# Side-chain swaps in a minibinder for ribose 5-phosphate isomerase B

The target is bacterial ribose 5-phosphate isomerase B.

Target sequence: MRIALASDHAGFALKERIKDVLVELGHEFKDFGTDSEESCDYPDYAFVAAEAVAGGDCDAAILVCGSGIGMSMCANKVAGVRAALCCSTQAAKLCRLHNNANALCIGARLTDTKTALDIVRTFLTTPFEGGRHLRRVNKISQYEKAHLK

Starting binder sequence: NREQELEVLKAVYYAIDRLEHRPKDKKGIRRAVKKVERLVRKYPQALGAVVAQLRRYLDWHRGSNSPAYRYAKKLFKKVRKALRRYRRRRRQ

Predicted complex (target, then binder):
Amino acid sequence: MRIALASDHAGFALKERIKDVLVELGHEFKDFGTDSEESCDYPDYAFVAAEAVAGGDCDAAILVCGSGIGMSMCANKVAGVRAALCCSTQAAKLCRLHNNANALCIGARLTDTKTALDIVRTFLTTPFEGGRHLRRVNKISQYEKAHLK
Amino acid sequence: NREQELEVLKAVYYAIDRLEHRPKDKKGIRRAVKKVERLVRKYPQALGAVVAQLRRYLDWHRGSNSPAYRYAKKLFKKVRKALRRYRRRRRQ
Repeated sequence: MRIALASDHAGFALKERIKDVLVELGHEFKDFGTDSEESCDYPDYAFVAAEAVAGGDCDAAILVCGSGIGMSMCANKVAGVRAALCCSTQAAKLCRLHNNANALCIGARLTDTKTALDIVRTFLTTPFEGGRHLRRVNKISQYEKAHLK
Repeated sequence: NREQELEVLKAVYYAIDRLEHRPKDKKGIRRAVKKVERLVRKYPQALGAVVAQLRRYLDWHRGSNSPAYRYAKKLFKKVRKALRRYRRRRRQ
């Protein structure tokens, strides 16, 4: 897959570790920043990465900030993006199986590195189940079309 | 020798990544490029994987004029030639 990566300063170190996992899994990636641990504003990176998914240049996004919450709020403003903040591998699995999430958000200050890398692996290897879950996801898409252009 | 293959693949992506995101770190770039050169020579059995990795990168970034793209294109040509020589010698 083609993966969009982004972080703010709090997520920078974890984002760099995630790149090794992507190489190991055989994925391509584009890093939209940040490029250092210098203080910055997470929306400046979240929207660019989320737009790459919505526009089809990337298949999924992995977005990292301190708590992951800000990244999820920004990404979910982008039509066609379904961002999931995951604090466990179980959340990563379920957001794929049931919600067809195409953006993963992680809080670098709330999640140890080993768990965060396991969350990434689970997210990238878990398929969408479809069926009744597709009907429910389509209601999100319908709301977007009516209200978020 | 998957571990050796990943070592080379990680070195290649890291060099490209430094050129893309840390272009002012000339010493870091030089070290990353030298490491790629060393590992490509050390593990010729990994050259097929390196060619595939670089082909995917060049396809996705088609039309770029970045230093990272130019480096990847130059490395791709060099590694593909080395792979052809390596395969030819082993089949004869």

All structures and binding changes here are computed predictions, not experimental observations.

## Step 1: R56A

The baseline, meaning the best design so far, is initially the starting binder. Its Arg56, in helix 3, packs against target Glu28 and forms a salt bridge with it. Suppose R56A were present. Would predicted binding be poorer?

Result: Yes, far poorer. The variant cannot be placed reliably on the target. Alanine probably fails because it has neither arginine's reach nor its charge.

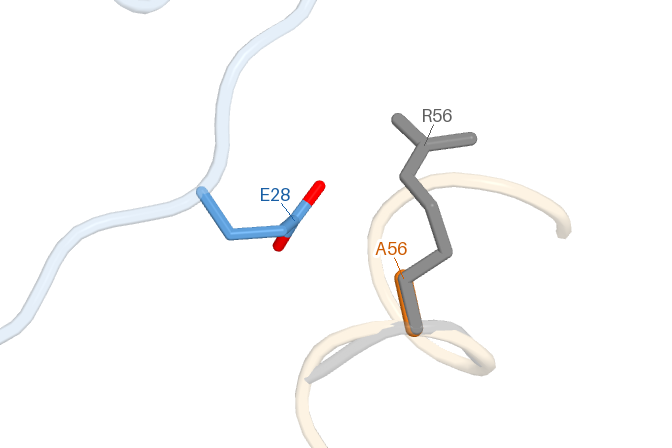
R56A laid onto the baseline pose beside target Glu28, with the old side chain gray, the new one orange and target residues blue. These views use one predicted model apiece and draw its polar contacts as dashes; the discussion ignores those that don't recur across predictions.

## Step 2: W60H

Binder Trp60, in helix 3, touches target Arg2, Glu28, Phe29, Lys30 and Cys58, and hydrogen-bonds to Asp57 and its backbone. Would the W60H variant be expected to bind less well than the baseline?

Result: Yes, much less well. No dependable pose emerges. Histidine's smaller ring likely cannot cover this broad patch while reaching target Asp57.

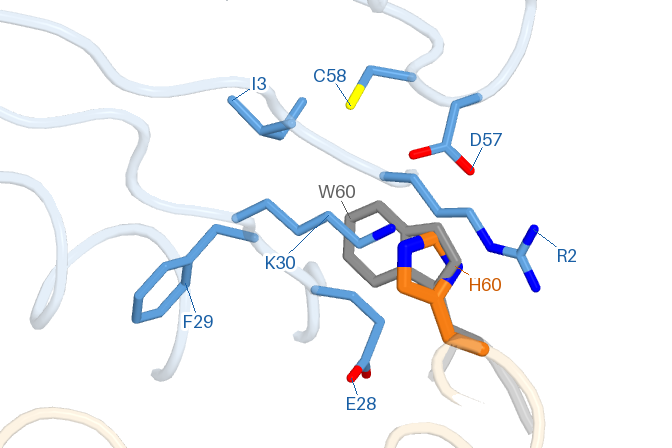
W60H laid onto the baseline pose among target Arg2, Glu28, Phe29, Lys30, Asp57 and Cys58.

## Step 3: H21N

Binder His21, in helix 1, rests against target Asp31 and Asp35 and hydrogen-bonds to the latter. In deciding what to keep, should we expect H21N to bind worse than the baseline?

Result: Yes, far worse. Asn21 only grazes target Lys19, Asp31 and Asp35. Asparagine can form hydrogen bonds, but it seems too short to replace the ring here.

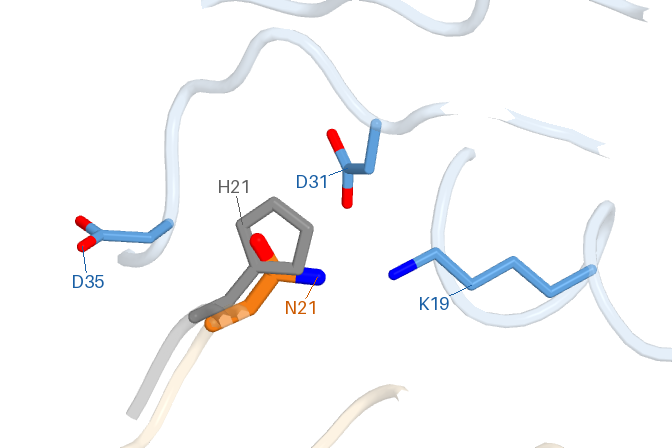
H21N with target Lys19, Asp31 and Asp35.

## Step 4: K10I

Binder Lys10, in helix 1, lies against target Asp20 and Glu24, forming a salt bridge with Glu24. If K10I were the only change, would predicted binding stay the same?

Result: No, it would fall sharply. The binder's position becomes uncertain. A branched, uncharged side chain is presumably a poor partner for two acidic residues.

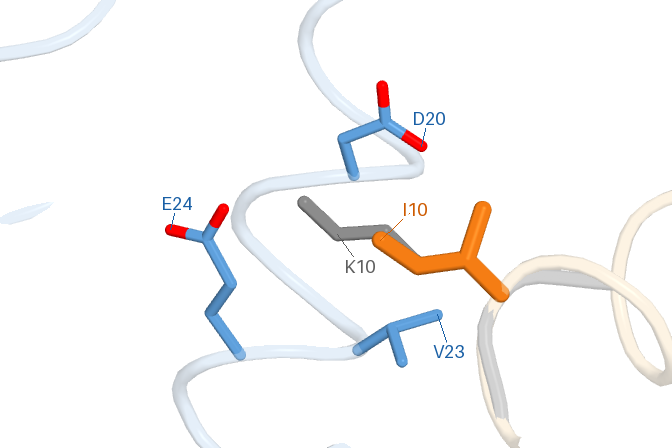
K10I laid onto the baseline pose near target Asp20, Val23 and Glu24.

## Step 5: D17Y

Binder Asp17, in helix 1, packs and forms a salt bridge with target Lys19, but also sits near the like charges of Glu16 and Asp31. With D17Y, would the design be a poorer binder in the model?

Result: Yes, a much poorer one, with no trustworthy pose. Losing the salt bridge and adding a bulky ring probably outweigh any relief from repulsion.

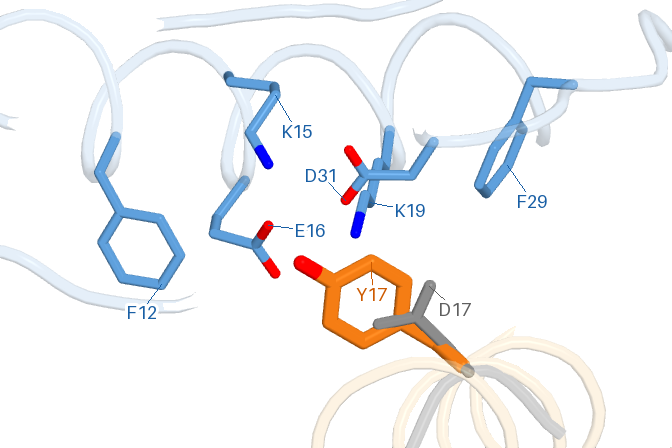
D17Y laid onto the baseline pose near target Glu16, Lys19, Phe29 and Asp31.

## Step 6: D17E

D17E lengthens the binder's acidic partner for target Lys19 by one carbon. Is this variant predicted to bind less well than the baseline?

Result: Yes, by a wide margin. Glu17 keeps the salt bridge and touches target Phe29, but remains near Asp31 and no longer packs on Lys19. Binder Lys10 also loses its packing against target Glu24. Both swaps at position 17 suggest that size matters, since charge alone is not enough.

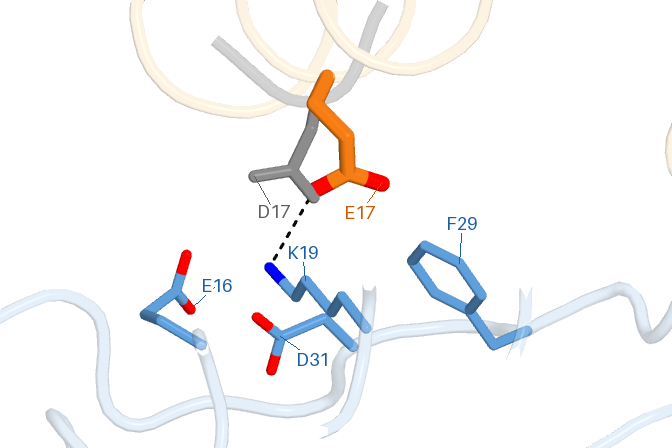
D17E with target Glu16, Lys19, Phe29 and Asp31.

## Step 7: Y13W

Binder Tyr13, in helix 1, contacts the hydrophobic target residues Val23 and Phe29. Should we expect Y13W to bind worse than the baseline?

Result: Yes, far worse. The model finds no convincing placement. Tryptophan's rigid double ring may be too large for the space.

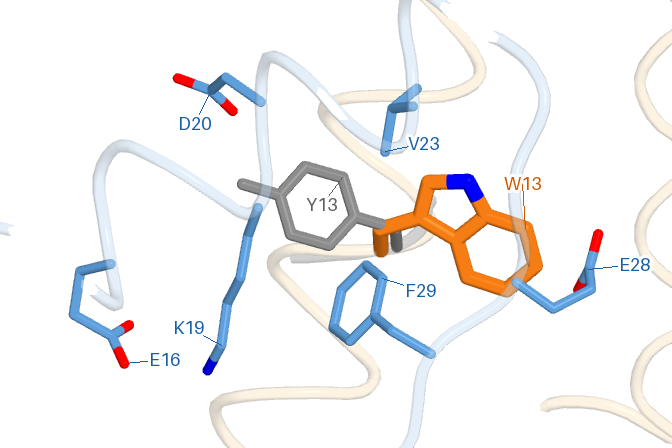
Y13W laid onto the baseline pose near target Lys19, Val23 and Phe29.

## Step 8: K10Y

K10Y puts an aromatic ring where the binder's lysine meets target Asp20 and Glu24. With this swap alone, would computed binding be unchanged?

Result: No, it would drop steeply. The pose is unreliable. Tyrosine, like isoleucine, lacks the positive charge this acidic patch appears to favor.

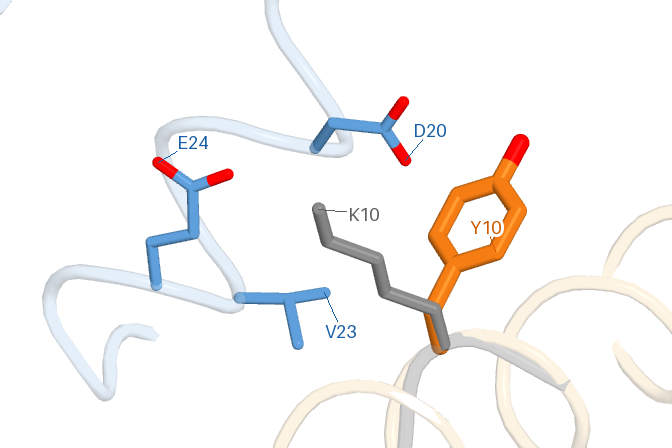
K10Y laid onto the baseline pose near target Asp20, Val23 and Glu24.

## Step 9: R56H

Suppose R56H replaced the binder arginine that pairs with target Glu28. Would the model make this a poorer binder?

Result: Yes, a far poorer one. No clear binding arrangement emerges. Histidine is shorter and mostly neutral, so it may share alanine's shortcomings.

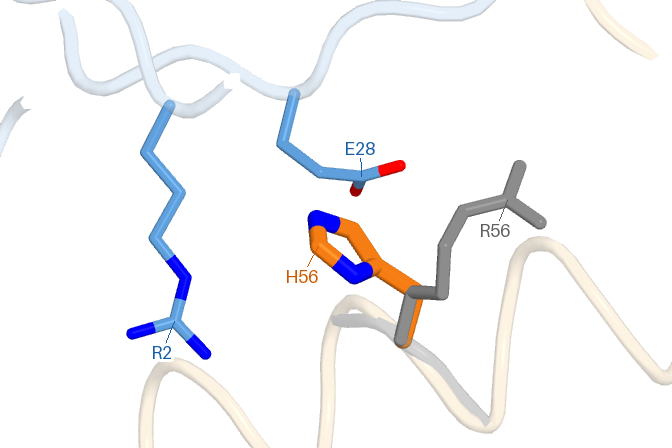
R56H laid onto the baseline pose near target Arg2 and Glu28.

## Step 10: K74R

Binder Lys74, in helix 4, has no lasting contact with the target. Would K74R be expected to bind less well than the baseline?

Result: No, about as well, and the baseline stays. Arg74 makes no steady contact either, so exchanging positive side chains here probably leaves the interface alone.

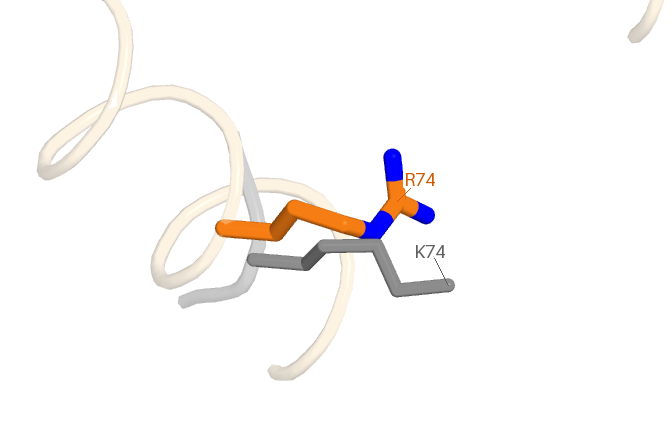
K74R, with no target residue close enough to draw.

## Step 11: Y13M

Y13M places a flexible, sulfur-containing chain where the binder's tyrosine meets target Val23 and Phe29. Should this variant bind worse than the baseline, according to the prediction?

Result: No, it should bind better, and it becomes the baseline. Met13 keeps both contacts and adds target Lys19. Considering tryptophan's outcome too, the site seems to prefer a slim hydrophobic chain that adapts to its shape.

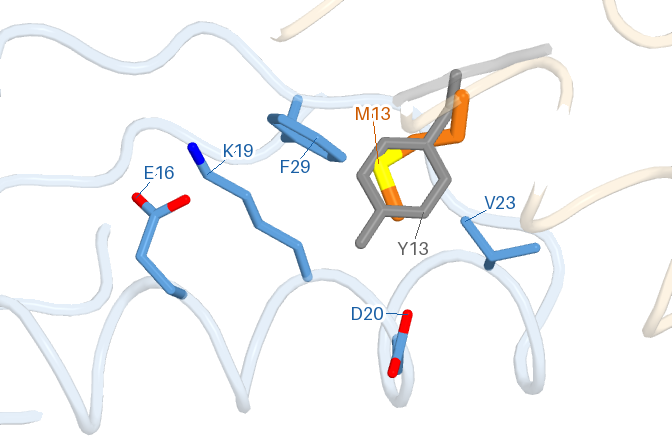
Y13M with target Lys19, Val23 and Phe29.

## Step 12: K10I

In the baseline carrying Y13M, binder Lys10 touches target Asp20, Val23 and Glu24 and retains its salt bridge to Glu24. If K10I were added, would predicted binding hold steady?

Result: No, it would decrease greatly. Ile10 touches only target Val23. Binder Met13 loses target Lys19 and Phe29, and binder Arg56 loses its salt bridge, although binder Tyr57 gains a backbone hydrogen bond with target Glu28. Lysine may help position the whole interface.

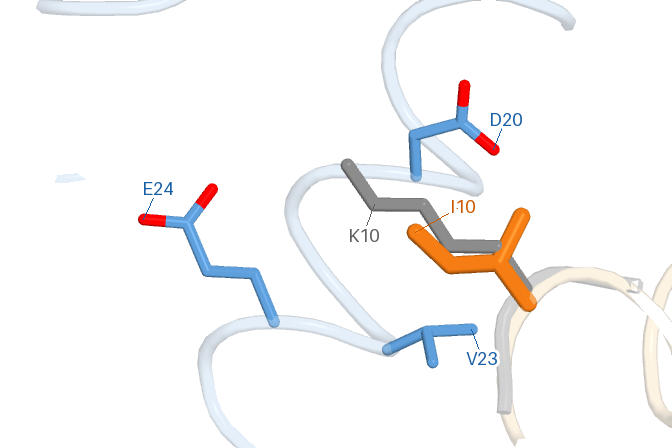
K10I with target Asp20, Val23 and Glu24.

## Step 13: Q45G

Binder Gln45, in helix 3, makes no persistent target contact. Suppose Q45G were present. Would predicted binding be poorer?

Result: Yes, poorer. Gly45 makes no steady contact either, yet binder Met13, Arg56 and Tyr57 show the same losses and gain as in step 12. Direct contacts at position 45 cannot explain this; glycine may loosen the helix.

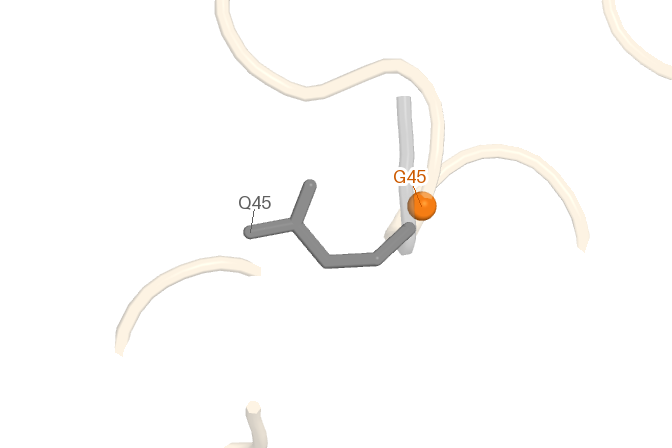
Q45G, with no target residue close enough to draw.

## Step 14: G48A

Binder Gly48, also in helix 3, has no stable contact with the target. Is G48A predicted to bind less well than the baseline?

Result: No, about as well, so the swap is not kept. Ala48 adds no lasting contact. Alanine generally suits helices better than glycine, but no benefit shows here.

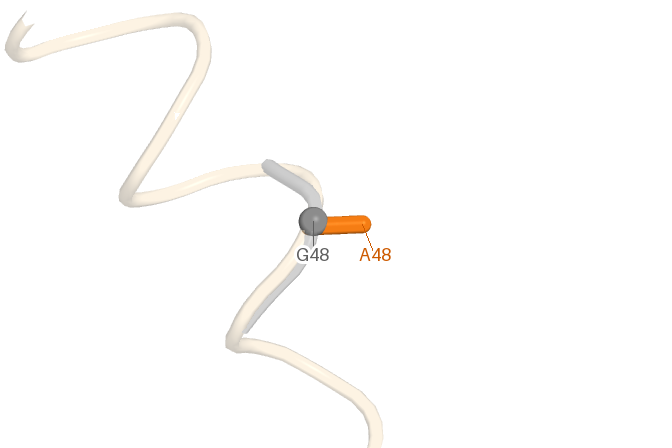
G48A, with no target residue close enough to draw.

## Step 15: Y14R

Binder Tyr14, in helix 1, makes no consistent target contact. Should we expect Y14R to bind worse than the baseline?

Result: No, it should bind better, and it is kept. Arg14 forms a salt bridge with target Asp20, the likely source of the gain. The backbone hydrogen bond between binder Tyr57 and target Glu28 also appears, but it occurs in poorer variants too.

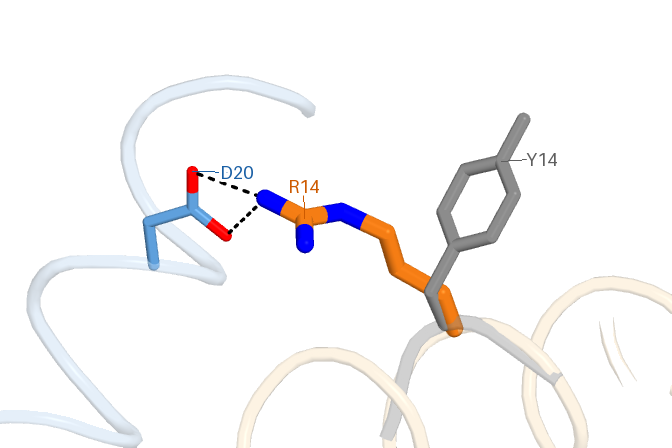
Y14R with target Asp20.

## The final design

The best design carries Y13M/Y14R. Its interface is modelled with confidence, and it is predicted to bind far better than the starting binder.

Final binder sequence: NREQELEVLKAVMRAIDRLEHRPKDKKGIRRAVKKVERLVRKYPQALGAVVAQLRRYLDWHRGSNSPAYRYAKKLFKKVRKALRRYRRRRRQ

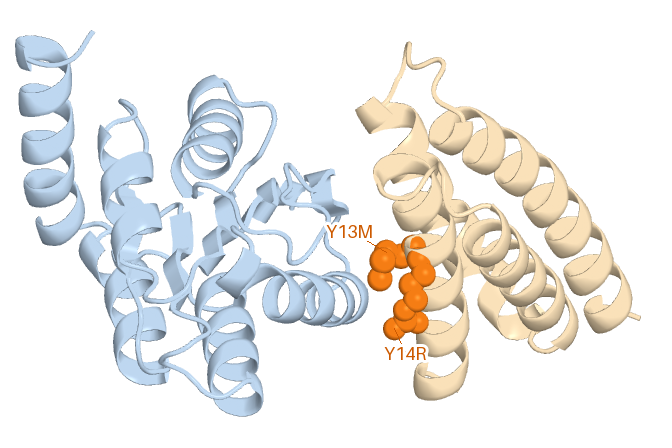
The final complex, with the target pale blue, the binder pale orange and the Y13M/Y14R side chains as orange spheres.

## What this target wants from a binder

Along binder helix 1, the predictions favor long, positive side chains at positions 10 and 14, facing Glu24 and Asp20 on a target helix. Position 13 does best with flexible, hydrophobic methionine against target Lys19, Val23 and Phe29. Short, acidic Asp17 suits target Lys19, while the ring of binder His21 reaches target Asp31 and Asp35.

In binder helix 3, they favor the large ring of Trp60 across the target strand at Glu28 to Lys30, and arginine at position 56. That arginine packs against target Glu28 without a salt bridge in the final design, so its length may matter alongside its charge.

In the binder, the predictions argue against uncharged residues at 10, tryptophan at 13, larger side chains at 17, smaller ones at 21, 56 or 60, and glycine at 45. The swaps at 48 and 74, which make no steady target contact, offer no computed advantage.